# Fitting antibody side chains to an HNH endonuclease

This site on an HNH endonuclease poses a mixed chemical problem. Its helices present acidic, basic and aromatic side chains, while a neighbouring loop offers both nonpolar surface and polar backbone. An antibody Fv must cover these groups while compensating for the water it displaces. All structures and binding outcomes here are computer predictions, not measurements.

Target sequence: MSANAPQGGHVARSAAMLCQDPAFRLYLDRRRRHKLQLDESQLPDGTHSEQDARDWLCAACNIRSRAELDHDYEAERTFRQVRNRFNRWRAKQRGQA

Starting Fv: VH: QVQLQQWGAGLLKPSETLSLTCAVYGGSVISGVWSWIRQPPGKGLEWIGEILFGRVTKYNPSLKSRVTMSVDTSKNQFSLKVSSVTAADTAVYFCARKALYTNEIGVWGKGTTVTVSS VL: QSVLTQPPSASGTPGQRVSISCSGSSSNIGAGNVWWYQQLPGTAPKLLIFNNNQRPSGVPDRFSGSKSGTSASLAISGLRSEDEADYYCAAWDSSSGTNVFGTGTKVTVL

Folding the sequences together gives this model.
């Protein structure tokens, strides 16, 4: 009966917090707009939900659940790269103020 | 979680325009992909089309010439119009939300029955 | 427009295992993922399986999906009377640029 799914830990909690962060979801809005070569009138800010951010992150890390981040070295490495890119992007946004 | 309520005229004459509206609760209409699917009586599901963020549309090619979808962000609603209806357009029409990256149609409205008189 | 082919019906007694096939092509099932929907009589469809074999929260583990080549399968183990419904597979079809649904399978619990 009991599921054999991996237990999440510190990294999974960090990923969950990231997906809840409105700044990360805004980053995904703007990243997608750039990737699709659309302007703001075609793809405005605020298009990513927390669930959309989770789905994006799991796809980017090639995992089915954020809980896997504590148990998959390559996925955790990719997550750290994603977080680093977001943090640099976030710092640039604040510098424009 | 996202919930959908839908409405519109249920009885039409041939050549009229079908117009249905779907209100989004518990989320924003600009988040995700919004779809319309229909089901003729006793038959299977037919995808009509989808609208991404109020601007980017894809329509079933068999219906494309008669279909328009739109979003009203101020009311948090999205809509379907099908022009020049015939008896073949009689169906239950569902609005739905498609997940942005995983592409499942995970949230469905309850359906609106549309009958085109013969 | 492409269509995904399913048997029109399947049946079993309570406790049995029922499988539903879904046959597509290289432009849909062969190139991407498969979704499954359950439609109880008089209701809207409900997502049952996404990304070939994943269950959303609230779907019991007796429902399972698989995919091989251009075909997919839904299995219902431990069949219950409440499983009596229509079941549709679905996929994106890259050649037509549409979402395509299967022809539907009516499951009857005997």

The prefixes H: and L: mark the antibody's heavy and light chains, each numbered sequentially, and target residues have no prefix. Each trial is compared with the parent sequence, the best design up to that point.

## The tip of CDR-H3

Trial 1, H:L100G, is predicted to bind more weakly. H:Leu100 lies against Arg32, His48 and Asp52, and glycine has no side chain to fill that space. The variant cannot be placed reliably, so lost packing is an inferred explanation.

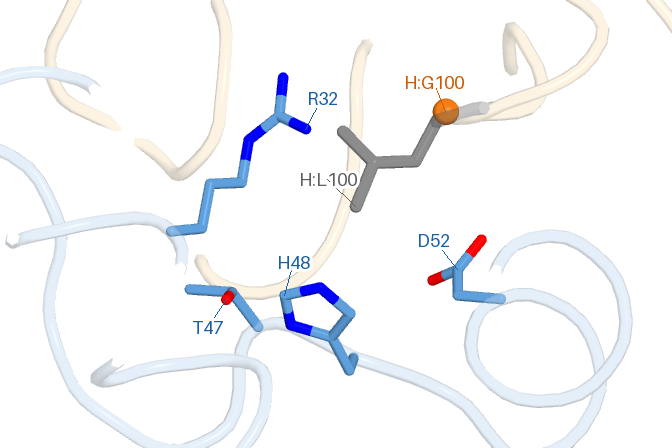
H:L100G overlaid on the parent pose near Arg32, His48 and Asp52, with the old side chain gray, the new residue orange and target residues blue. Here and below, any dashes link polar atoms that lie close in one sampled model; only those that persist from model to model count as bonds in the text.

Trial 2, H:Y101E, is expected to reduce affinity. H:Tyr101 hydrogen-bonds to His48 and rests against both that residue and Trp56. No dependable pose emerges, but glutamate would remove the ring and bring negative charge near Asp52 and Asp55.

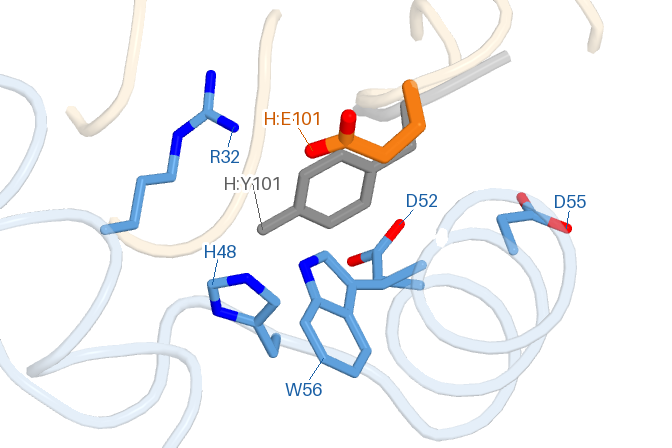
H:Y101E overlaid on the parent pose near His48, Asp52, Asp55 and Trp56.

## CDR-H2 and the target loop

In trial 3, H:R55T + H:V56I is predicted to bind much more tightly. H:Arg55 hydrogen-bonds to the Ser41 backbone, whereas threonine bonds to the Gln42 backbone and still packs against Gln42. H:Val56 has no stable contact, while isoleucine just reaches Leu38 and Gln42. A short polar group beside a larger hydrophobic one may fit this loop better, although their contributions are not separated. Both replacements enter the parent sequence.

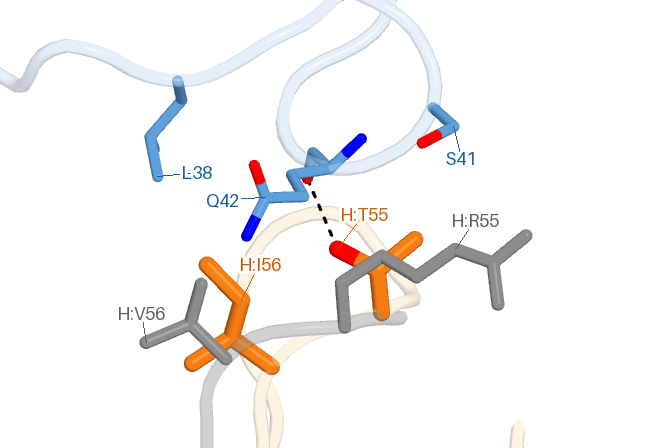
H:R55T + H:V56I beside Leu38, Ser41 and Gln42.

Trial 4 combines H:T55P + H:R97V + L:N53L and is expected to reduce affinity. Proline stays against Gln42 but cannot donate a hydrogen bond, and valine loses the salt bridge from H:Arg97 in CDR-H3 to Asp52. Light-chain position 53 only grazes Arg64 before and after. The lost polar bonds probably outweigh new packing on Pro44, Leu38 and Asp55.

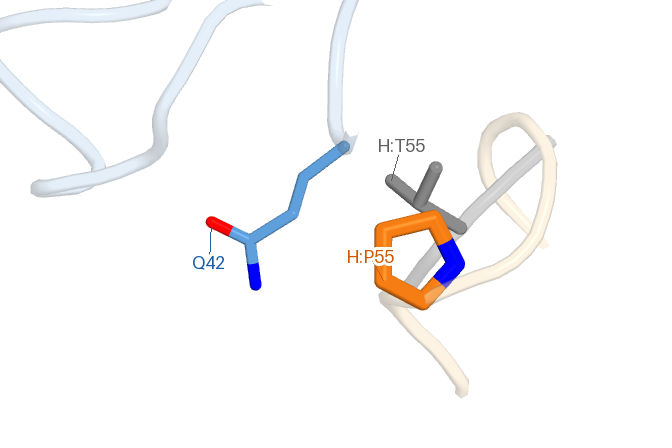
H:T55P beside Gln42, with the parent overlaid on the new pose.

## The heavy-chain loops around His48 and Asp52

Trial 5, H:F53V + H:A99S + H:Y101W, is predicted to bind far more weakly. In the parent, H:Phe53 covers Leu43 and Thr47, H:Ala99 brushes Asp55, and H:Tyr101 sits among Arg32, His48, Asp52 and Trp56. Valine offers less surface, and tryptophan adds bulk without the tyrosine hydroxyl. Either could matter, but the variant's pose is uncertain.

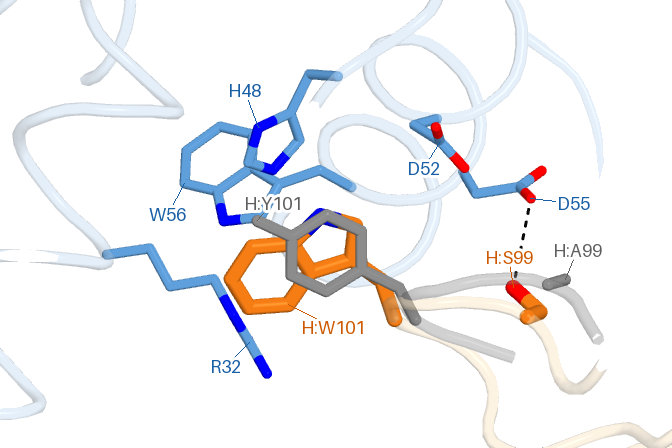
H:Y101W + H:A99S near His48, Asp55 and Trp56.

For trial 6, H:G32N, a large reduction in affinity is expected. This CDR-H1 glycine lightly touches Thr47 and Asp52. Asparagine may crowd them or alter the loop's backbone, though no reliable pose shows either effect.

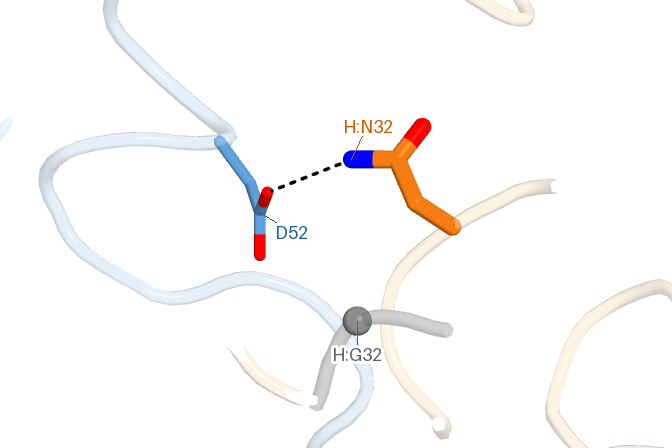
H:G32N beside Asp52.

Trial 7, H:I30K + H:F53I + H:Y101L, is predicted to bind much more weakly. The replacements alter the residues that meet Gly46, Leu43 and Thr47, and remove the ring and hydroxyl that engage His48. The binding geometry is unresolved, but losing aromatic surface is a plausible cost.

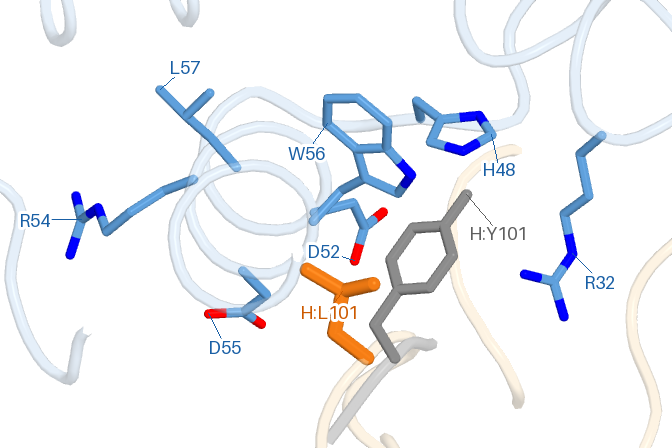
H:Y101L overlaid on the parent pose near Arg32, His48, Asp52 and Trp56.

In trial 8, H:R97T is expected to reduce affinity. Short, neutral threonine loses the salt bridge to Asp52, and the hydrogen bond from H:Ser31 to that aspartate also disappears. Together with trial 4, this suggests that a long cationic side chain suits the position.

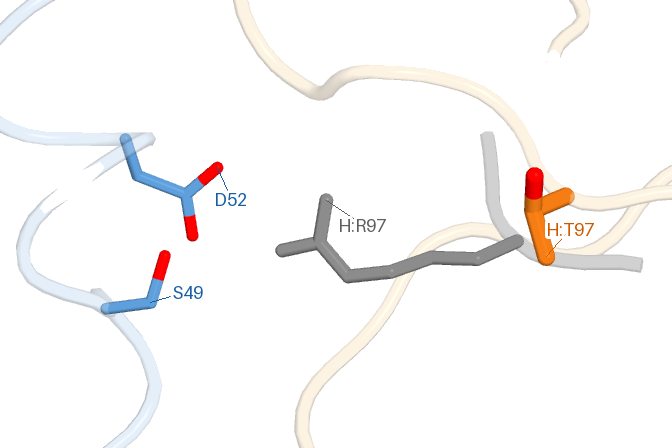
H:R97T near Ser49 and Asp52.

Much weaker binding is predicted for trial 9, H:L100I + H:Y101F + L:N53Q. Isoleucine moves the branch point of the side chain facing Arg32 and His48, phenylalanine lacks the hydroxyl that bonds to His48, and glutamine lengthens a residue near Arg64. Without a trustworthy pose the cause stays open, but conservative replacements are evidently not always tolerated together.

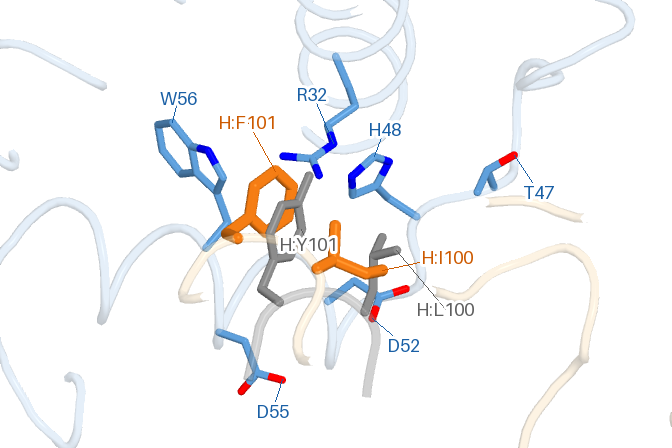
H:Y101F + H:L100I among Arg32, His48, Asp52 and Trp56.

Trial 10, H:S31Y + H:G32H + H:F53L, is expected to reduce affinity sharply. H:Ser31 hydrogen-bonds to Asp52 and to the backbone of Thr47 and Ser49. Rings here and at neighbouring H:Gly32 may overfill the space, while leucine changes the surface offered to Leu43. No convincing pose is available to confirm this.

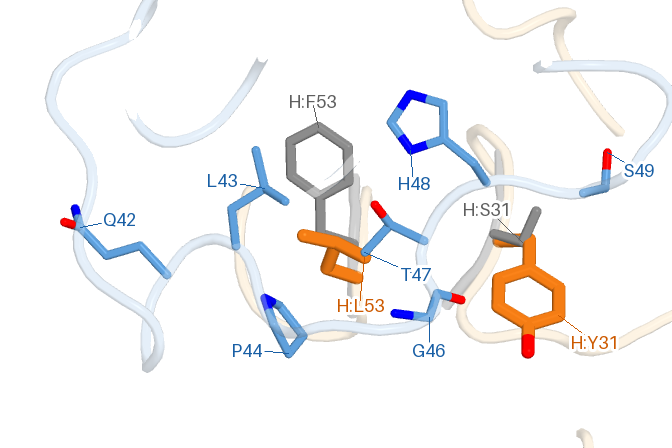
H:S31Y + H:F53L overlaid on the parent pose near Leu43, Thr47 and Ser49.

Trial 11, H:S31H, leaves predicted affinity about unchanged. Histidine trades the serine's hydrogen bonds for a bond to the Gly46 backbone and lies along Thr47, His48 and Ser49. The exchange appears even, so a ring here need not be harmful by itself. The parent keeps serine.

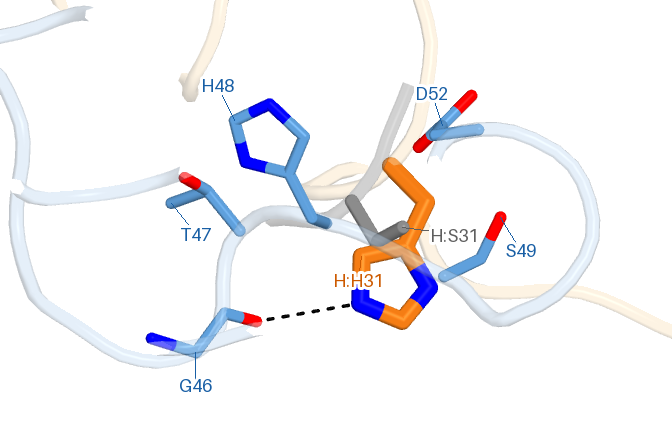
H:S31H beside Gly46, Thr47, His48 and Ser49.

## Arg32, Arg64 and the surrounding surface

Trial 12, H:L52E, is expected to enhance affinity. The CDR-H2 leucine makes no lasting target contact, whereas glutamate forms a salt bridge with Arg32. Nearby packing adjusts, with H:Phe53 leaving Thr47 and meeting Pro44, and H:Ile56 reaching Leu43. The charge pair probably drives the gain, and H:Glu52 joins the parent sequence.

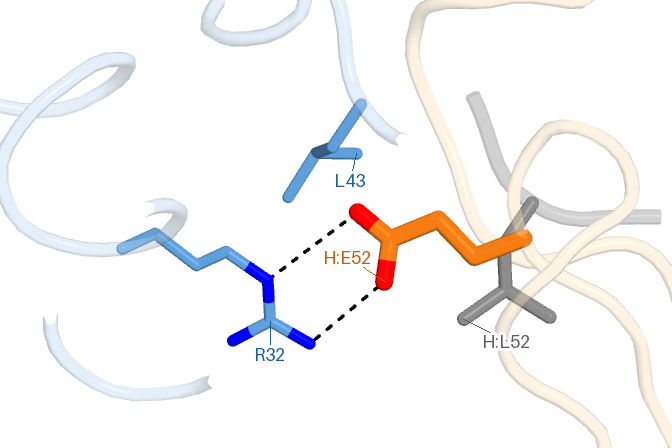
H:L52E near Arg32 and Leu43.

In trial 13, H:F53L + L:N53D is predicted to bind far more weakly. In CDR-L2, aspartate turns a hydrogen bond to Arg64 into a salt bridge. However, leucine meets Leu36 instead of Gln42 and Pro44, the pose shifts, and H:Thr55 loses its hold on Gln42. Disruption along this loop seems to outweigh the added charge pair.

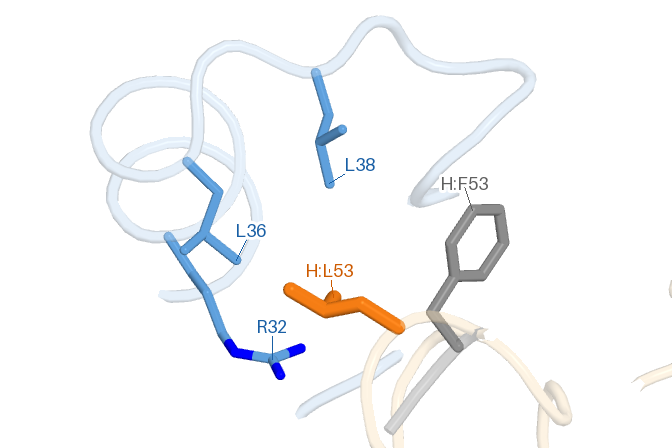
H:F53L near Arg32, Leu36 and Leu38, with the parent overlaid on the new pose.

Trial 14, H:S31Q + H:Y101R + L:N53V, is expected to reduce affinity greatly. H:Ser31 touches the target only lightly in this parent. Arginine removes the ring that meets His48 and Trp56, and the valine side chain cannot hydrogen-bond to Arg64. These are plausible costs, although the variant has no well-defined pose.

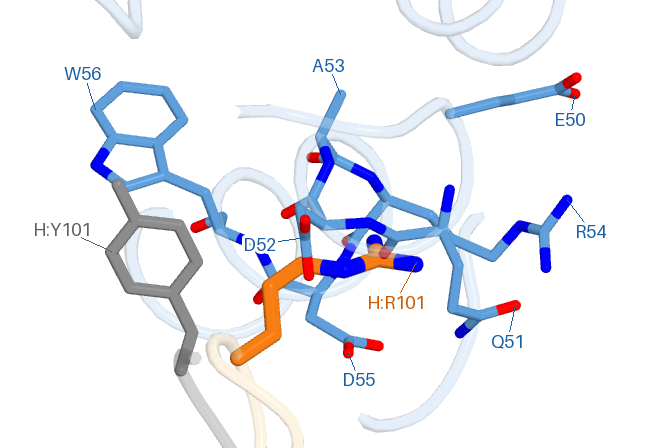
H:Y101R overlaid on the parent pose near Asp52, Asp55 and Trp56.

For trial 15, H:I30S + H:I56V + H:A99S, the prediction is much weaker binding. H:Ile30 skims Asp45, Gly46 and Thr47, H:Ile56 rests on Leu38 and Leu43, and H:Ala99 has no persistent contact. Smaller residues at positions 30 and 56 may sacrifice nonpolar packing, but the pose is uncertain and these contacts do not clearly explain so large a loss.

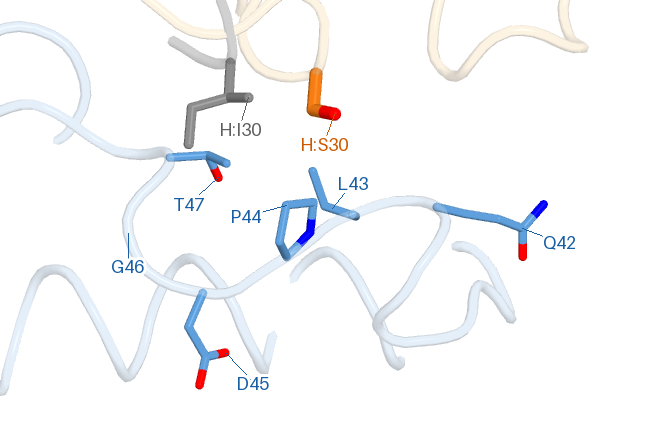
H:I30S near Asp45, Gly46 and Thr47.

Trial 16, H:T55G + L:G32N + L:Q54R, is predicted to bind far more weakly. Glycine gives up the threonine's contacts with Gln42, and the pose moves. L:Gln54 packs against Arg64; its replacement bonds to that residue's backbone but approaches the like charge of the target's Arg54. Light-chain position 32 makes no regular contact in either form. Lost anchoring and repulsion may both contribute.

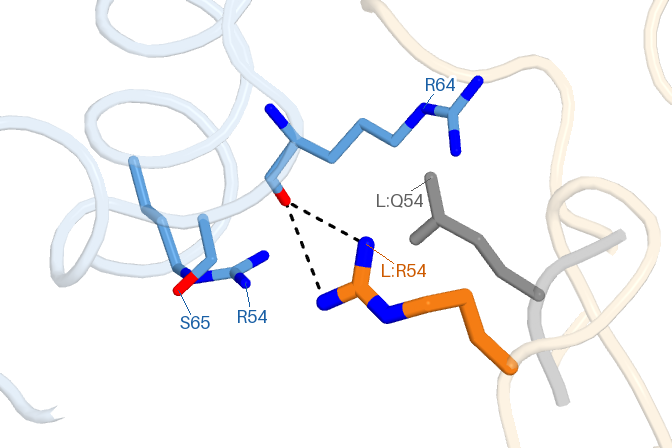
L:Q54R near the target's Arg54, Arg64 and Ser65.

Trial 17, H:F53M + H:K98R + L:N53D, is expected to enhance affinity. Methionine retains the packing on Pro44, and aspartate forms a salt bridge with Arg64 in place of a hydrogen bond. Neither residue at heavy-chain position 98 contacts the target consistently. Because trial 13 also contains L:N53D, flexible methionine may fit where branched leucine does not, although an indirect effect of H:Arg98 remains possible. All three replacements are kept.

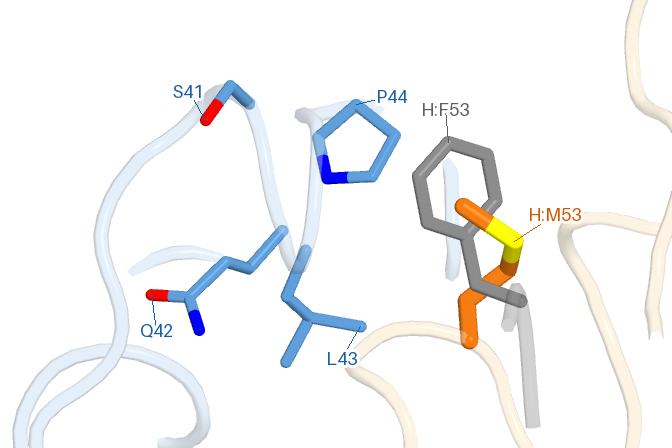
H:F53M beside Gln42, Leu43 and Pro44.

## The whole interface

The best design comes from trial 17 and is predicted to bind much more tightly than the start. It carries H:L52E + H:F53M + H:R55T + H:V56I + H:K98R + L:N53D.

Final Fv: VH: QVQLQQWGAGLLKPSETLSLTCAVYGGSVISGVWSWIRQPPGKGLEWIGEIEMGTITKYNPSLKSRVTMSVDTSKNQFSLKVSSVTAADTAVYFCARRALYTNEIGVWGKGTTVTVSS VL: QSVLTQPPSASGTPGQRVSISCSGSSSNIGAGNVWWYQQLPGTAPKLLIFNNDQRPSGVPDRFSGSKSGTSASLAISGLRSEDEADYYCAAWDSSSGTNVFGTGTKVTVL

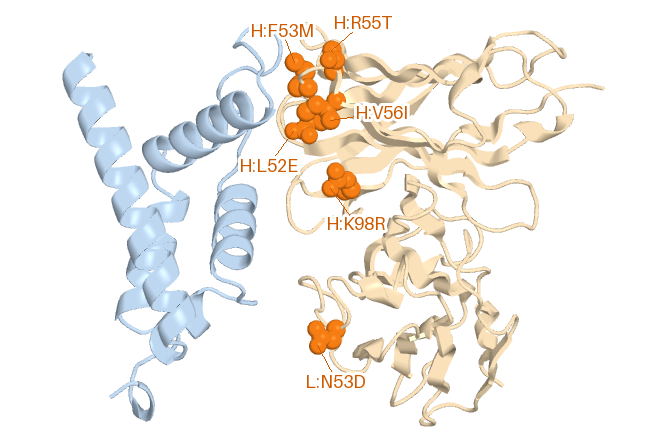
The final complex, with the target pale blue, the binder pale orange and side chains that differ from the start as orange spheres.

In CDR-H3, the predictions favor H:Leu100 against Arg32 and His48, and H:Tyr101 with its ring on Trp56 and a hydrogen bond to His48. H:Thr102, never varied, bonds to Asp55. H:Arg97 is preferred to the shorter neutral residues tried, although its Asp52 salt bridge is not among the main final contacts.

Along the target loop, the favored combination places flexible, nonpolar H:Met53 on Pro44, with short, polar H:Thr55 and hydrophobic H:Ile56 nearby. In the final model, the H:Gly54 backbone bonds to that of Gln42, and H:Ser31 bonds to the Thr47 backbone. Acidic side chains complete the interface, pairing H:Glu52 with Arg32 and L:Asp53 with Arg64, though only the former is tested alone.

The predictions argue against stripping the side chain from H:Leu100, replacing H:Tyr101 or enlarging H:Gly32. Less directly, combined replacements disfavor branched aliphatic residues at heavy-chain position 53, glycine or proline in place of H:Thr55, and positive charge near the target's Arg54.